Side-chain replacements in a minibinder against a Sesamum endonuclease/exonuclease/phosphatase

An exposed β-strand edge poses a double chemical problem: its backbone needs hydrogen-bond partners, while the nonpolar side chains beside it need shelter from water. The site on this target, an endonuclease/exonuclease/phosphatase from Sesamum, presented such edges, flanked by polar loops, to a 71-residue minibinder. All structures and binding outcomes described here were computed, and none was measured in an assay.

Target sequence: MNAAFWNVRGLNRRDHQVAVKELVNEFRLNFLGLLETRVSAVNVLRVQTFLPRWSWFTDYDMPGNRIWIAWDDDLLDVDVLNLDVQFIHCRISIRCAHLSVLATVVYGANDTVSRRGYGRV

Starting binder: DSAYIVRIKGGSGKVTFIQKDDSLTVTIIDENGNPIKISLSSDDTKVKELKPKSSSSSSLYVEIKKVKIKQ

Co-folded model of the target and the binder:
Amino acid sequence: MNAAFWNVRGLNRRDHQVAVKELVNEFRLNFLGLLETRVSAVNVLRVQTFLPRWSWFTDYDMPGNRIWIAWDDDLLDVDVLNLDVQFIHCRISIRCAHLSVLATVVYGANDTVSRRGYGRV
Amino acid sequence: DSAYIVRIKGGSGKVTFIQKDDSLTVTIIDENGNPIKISLSSDDTKVKELKPKSSSSSSLYVEIKKVKIKQ
Repeated sequence: MNAAFWNVRGLNRRDHQVAVKELVNEFRLNFLGLLETRVSAVNVLRVQTFLPRWSWFTDYDMPGNRIWIAWDDDLLDVDVLNLDVQFIHCRISIRCAHLSVLATVVYGANDTVSRRGYGRV
Repeated sequence: DSAYIVRIKGGSGKVTFIQKDDSLTVTIIDENGNPIKISLSSDDTKVKELKPKSSSSSSLYVEIKKVKIKQ
């Protein structure tokens, strides 16, 4: 499984869509975790066309669509099991292999780890 | 303006991706149920690997690299 994670800060922009497509091609990606996509429900189908054979998931009931996942559906079977404003929890199965993972994609947890660490990093 | 490329190989398992503004933390669970973490932030390291101690069971192998987004 080849994945990319990027805080795009707006996926409606054509230059960000091009950047995602270039990453997919260069690194032969089959999974994406995109943060702060800010895609409205009206625009979602249009935005998804830059990767037309991919499947996409985001929770449209959540404000701002903070987490968006996408995958090459020919290669991966992705089943969303649970979600929240800060995470998507899914099972990812590779169709032609015996790899099956439980994955959690989490946005920006600023928890007690930051309070214990030495300053910022 | 950085993306994190993650390659996952090996058997089945649990994986968590925690993305902050300028870092990615990947956690896997080893064969004993213990979490193992790797993080990539700033320009300290371009590629990091996470391997469980035992590779003979259903263990996950993880590579992370940071890529600067070009316009």

The binder's first strand paired with the target backbone from Met1 to Phe5, and its second with the stretch from Ser100 to Gly108. Its sixth strand lay against a target helix bearing Leu23 and Phe27. Each design was made from, and compared with, the best so far, called the baseline.

The first design made the replacement Q71L at the binder's C-terminus, where glutamine had grazed target Asp15. Predicted binding was essentially unchanged, and the baseline stood. Leucine rested against target Asp15 and His16, polar partners that probably offered little reward for a nonpolar side chain.

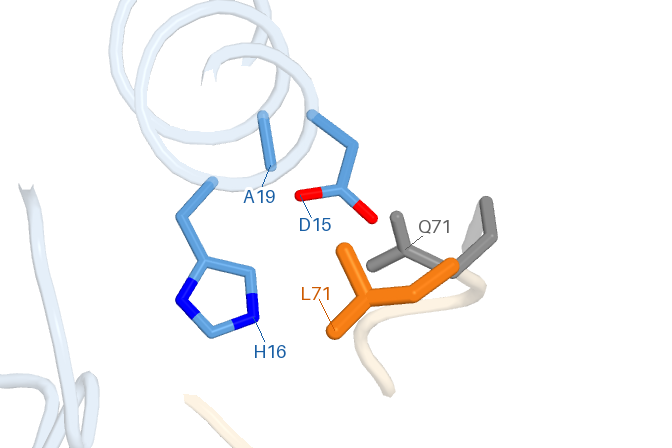
Q71L beside target Asp15, His16 and Ala19, with the old side chain gray, the new one orange and target residues blue. The close-ups each come from a single predicted structure, whose polar contacts are dashed; the discussion ignores those that don't recur across predictions.

I18E and Q19N altered the second strand. Ile18 had touched target Val106, while Gln19 had contacted target Phe5, Trp6 and Leu35 and hydrogen-bonded to the backbone of Trp6, Val106 and Gly108. Predicted affinity rose, and both replacements entered the baseline. Glu18 still touched Val106. Asn19 left Phe5 and Trp6 but kept Leu35 and the strand pairing, adding a side-chain hydrogen bond to the Val106 backbone. The salt bridge to target Arg9 passed from binder Asp21 to Asp22, and Asp21 no longer sat near target Glu36. Relief of that repulsion may have helped, though neither replacement was tested alone.

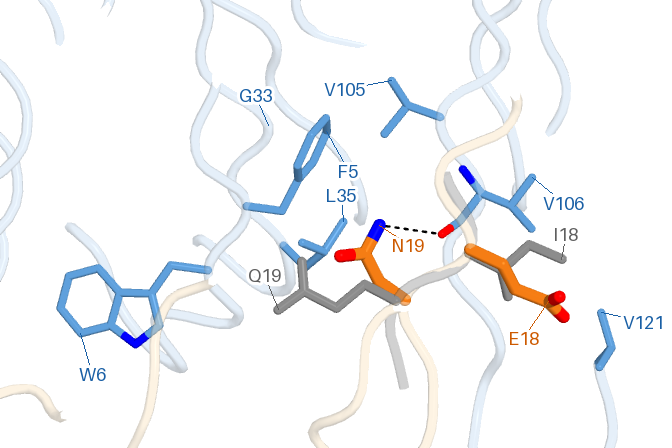
I18E and Q19N with target Phe5, Trp6, Leu35 and Val106.

In the first strand, A3V and I5Y replaced an alanine lying on target Trp6 and an isoleucine against target Ala4, Phe27 and Leu29. The design scored about level with the baseline and was set aside. Val3 additionally reached target Leu23, while Tyr5 gave up Ala4 and hydrogen-bonded to target Asn2, so gains and losses may have cancelled.

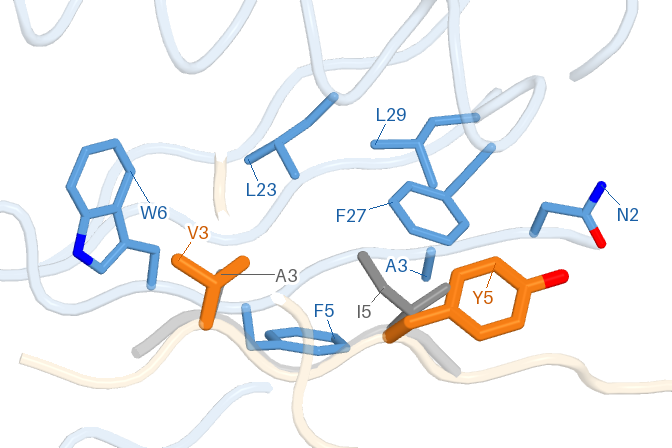
A3V and I5Y with target Asn2, Trp6, Leu23, Phe27 and Leu29.

The same strand received D1S and V6A. Asp1 had touched and hydrogen-bonded to target Trp6, and Val6 had paired with target Ala3 while leaning on Phe5. This was a better predicted binder and became the baseline. Both positions kept their hydrogen bonds but shed the packing, and binder Thr16 now met target Thr104. Smaller side chains perhaps let the strands settle together, although their separate effects were unresolved.

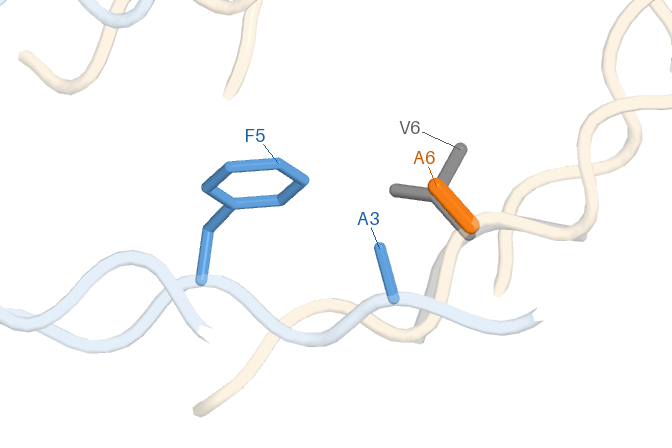
V6A beside target Ala3 and Phe5.

S2T was combined with V62I. Ser2 had brushed target Trp6, and Val62, in the sixth strand, had made no lasting target contact. Predicted binding was reduced, and the pair was dropped. Neither new residue gained a partner. Binder Val15 reached target Val101, but the backbone hydrogen bond between binder Gly13 and target Ser100 disappeared, suggesting an indirect disturbance of the pairing.

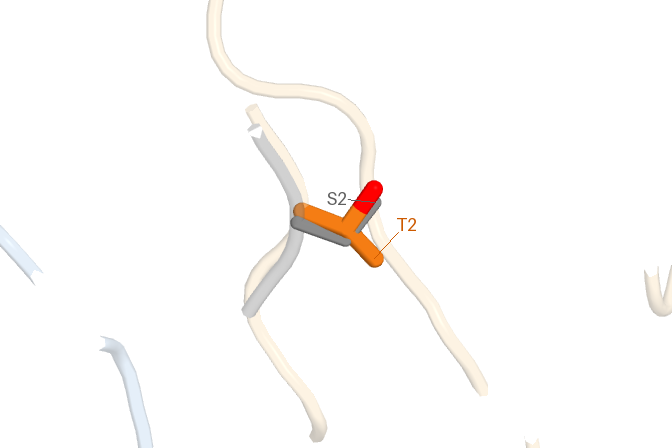
S2T, with no target residue near enough to draw.

Q71N shortened the terminal glutamine, which in this baseline lightly touched target His16. Predicted affinity held about steady, and glutamine was retained. Asparagine only skimmed target Asp15, consistent with a terminus that contributed little.

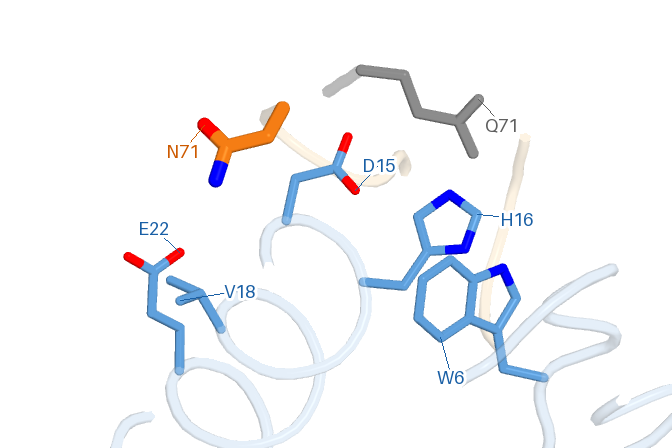
Q71N with target Asp15, His16 and nearby residues.

K20G and S41K replaced a second-strand lysine resting on target Gly108 and a loop serine without a steady target partner. The design scored below the baseline and was discarded. Gly20 made only glancing contacts with target Asn7, Gly108 and Ala109. Despite new packing elsewhere, binder Gly13 lost its bond to target Ser100, and binder Asn19 its side-chain bond to target Val106. Glycine's flexibility may have loosened the strand, but S41K could also have contributed.

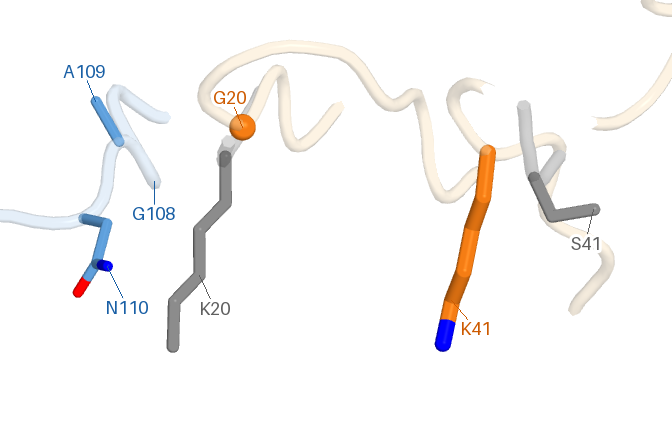
K20G and S41K, with target Gly108, Ala109 and Asn110.

Another design paired S2T with K20G, changing the serine at the fringe of target Trp6 and the lysine on target Gly108. Predicted affinity fell, leaving the baseline in place. Thr2 and Gly20 scarcely met the target. The side chain of binder Asn19 switched from the target backbone at Val106 to that at Trp6, and binder Gly13 again released Ser100. A loosened strand was again plausible, though unproven.

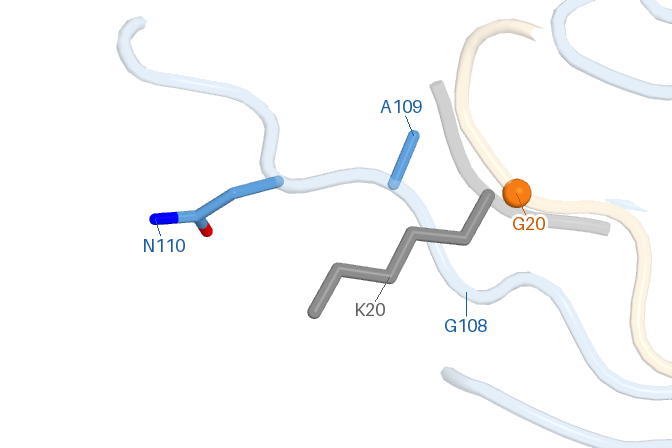
K20G near target Gly108, Ala109 and Asn110.

G11A added a methyl group in the loop between the first two strands, where glycine had grazed target Leu99. The result was a poorer predicted binder, and glycine stayed. Ala11 found no stable partner, and binder Thr16 left target Thr104, although binder Val15 gained target Val101. The turn may have needed backbone angles that glycine adopts most easily.

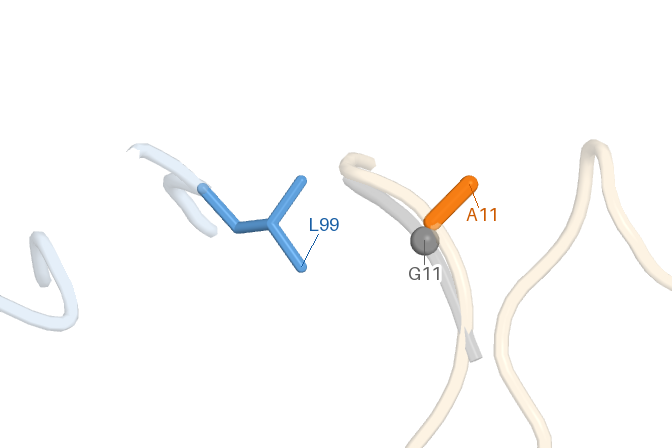
G11A beside target Leu99.

Y4V and A6M changed first-strand residues whose backbones paired with target Phe5 and Ala3, respectively. Predicted affinity fell sharply, and neither was kept. The pairing survived, but binder Ile5 lost target Leu29, binder Val15 exchanged target Ala103 for Val101, and binder Asn19 lost its side-chain bond to Val106. Methionine may have crowded the interface, in keeping with the earlier gain when position 6 shrank, although removing tyrosine could also have mattered.

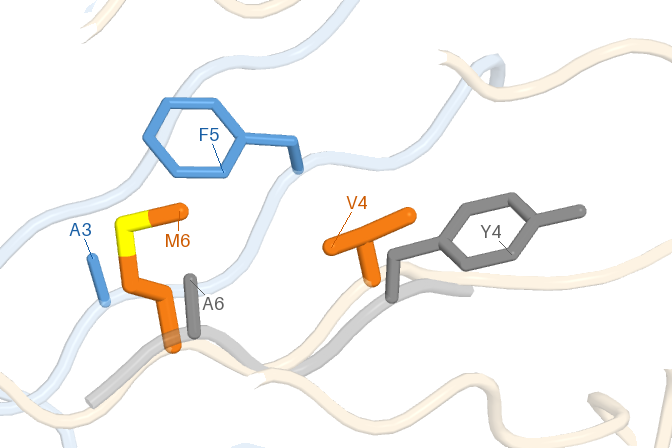
Y4V and A6M with target Ala3 and Phe5.

S12T and K20S replaced a loop serine hydrogen-bonded to the backbone of target Ser100 and the lysine against target Gly108. With predicted binding reduced, the baseline remained. Ser20 still touched Gly108, but Thr12 hardly reached Ser100, and the bonds from binder Gly13 to Ser100 and from the Asn19 side chain to Val106 were lost. Both ends of the second strand appeared less secure.

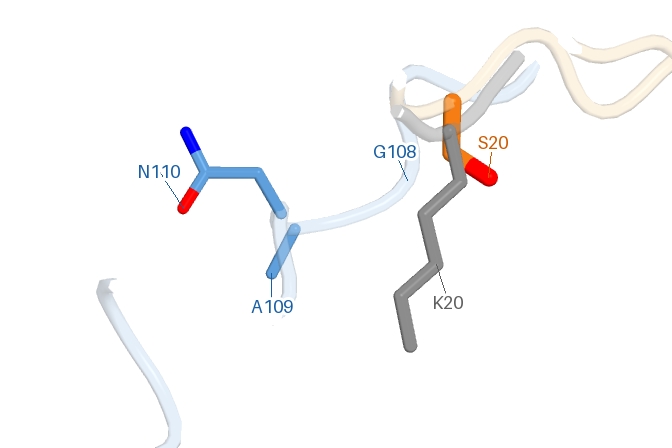
K20S with target Gly108, Ala109 and Asn110.

I8V came with F17L. Ile8 had paired with and lain against target Met1, while Phe17 had contacted target Phe5 and paired with Thr104 and Val106. This design scored below the baseline and was not adopted. Val8 preserved its contacts. Leu17 kept Phe5 and added target Val101 and Ala103, but now paired with Leu102 and Thr104, while binder residues 12 to 14 lost contacts. The strand had apparently slipped in register, possibly for want of the aromatic ring.

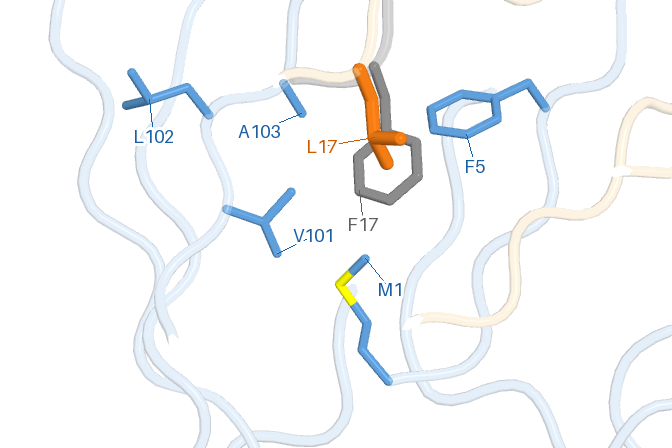
F17L, with the old binder laid onto the new pose, near target Phe5, Val101, Leu102 and Ala103.

V62I was then made alone, at the valine lacking steady target contact. Predicted affinity fell, so valine was retained. Ile62 likewise had no target partner, and binder Thr16 lost target Thr104. The contacts explained little, but this replacement might have sufficed for the earlier decline alongside S2T.

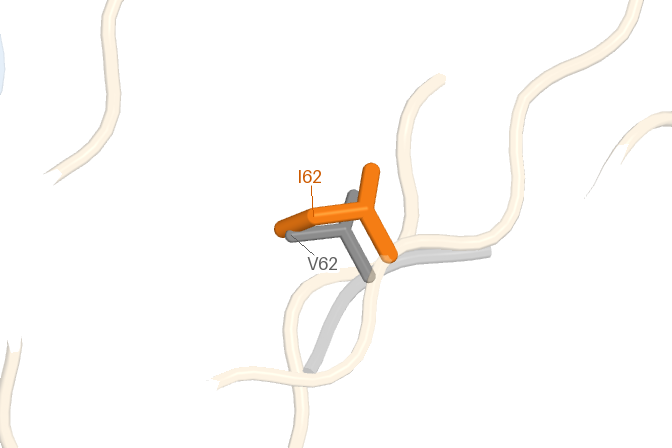
V62I, with no target residue within drawing distance.

I8V and G11F changed the isoleucine on target Met1 and the glycine near target Leu99. They gave a poorer predicted binder and were dropped. Val8 held Met1 and Phe11 reached target Val101, but binder Ser12 and Gly13 lost their hydrogen bonds to Ser100. As with alanine, a side chain at position 11 may have strained the turn.

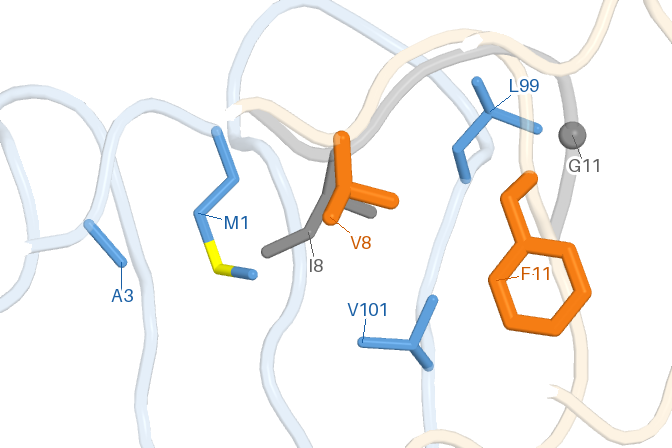
I8V and G11F with target Met1, Ala3, Leu99 and Val101.

E18L and V67T replaced residues lying on target Val106 and Phe27, respectively. Predicted binding was about unchanged, and the baseline stood. Both contacts persisted, suggesting that these positions tolerated either polar or nonpolar side chains.

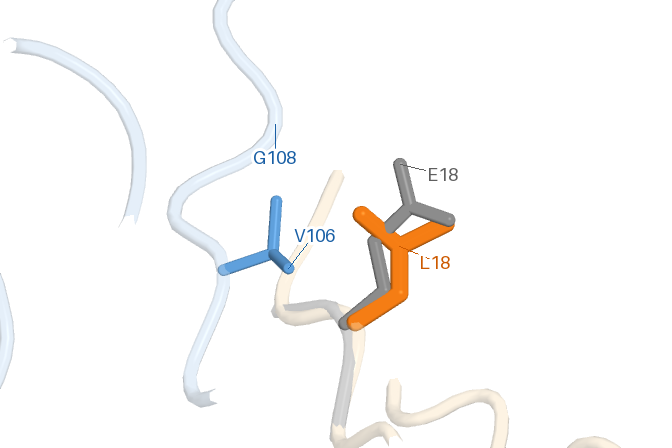
E18L beside target Val106 and Gly108.

K66P placed proline in the sixth strand, where lysine had made no persistent target contact. Predicted binding was improved, and the replacement was kept. Pro66 had no steady target partner either, and binder Leu24 lost target Phe5, so the contacts did not explain the gain. Proline often disrupts strands, but here it may have restricted the backbone to a useful shape.

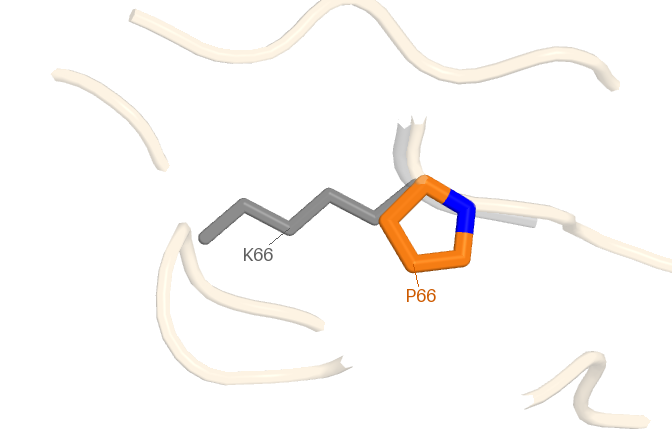
K66P, with no target residue close enough to show.

That design, carrying D1S, V6A, I18E, Q19N and K66P, was the best overall. It scored far above the starting binder, and its interface was predicted with confidence.

Final binder: SSAYIARIKGGSGKVTFENKDDSLTVTIIDENGNPIKISLSSDDTKVKELKPKSSSSSSLYVEIKPVKIKQ

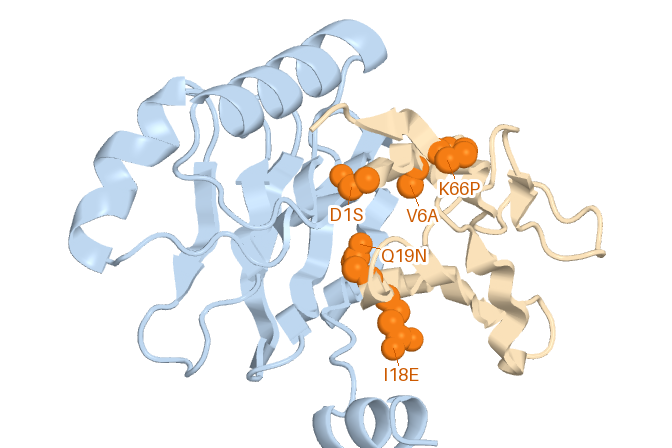
The final complex, with the target pale blue, the binder pale orange and side chains differing from the start as orange spheres.

The predictions favored a binder that kept both strands paired in register, through positions 4, 6 and 8 and positions 13, 15, 17 and 19. Nonpolar side chains covered the adjoining surface: binder Ile5 on target Phe27 and Leu29, Ile8 on Met1, Val15 on Ala103, aromatic Phe17 on Phe5, and Ile69 on Trp6 and Leu23. Polar groups secured the margins, with binder Ser1 bonded to target Trp6, Ser12 to Ser100 and Asp21 to Asn110, and Asp22 forming a salt bridge with Arg9.

Although the evidence came largely from paired replacements, the predictions also favored a small residue at binder position 6, a short amide at 19 and lysine at 20. Single replacements supported Gly11, Val62 and Pro66, whereas positions 18, 67 and 71 appeared tolerant. The changes to avoid were added bulk in the turn, a long side chain at 6 together with loss of Tyr4, and extra packing gained at the expense of hydrogen bonds to target Ser100 and Val106.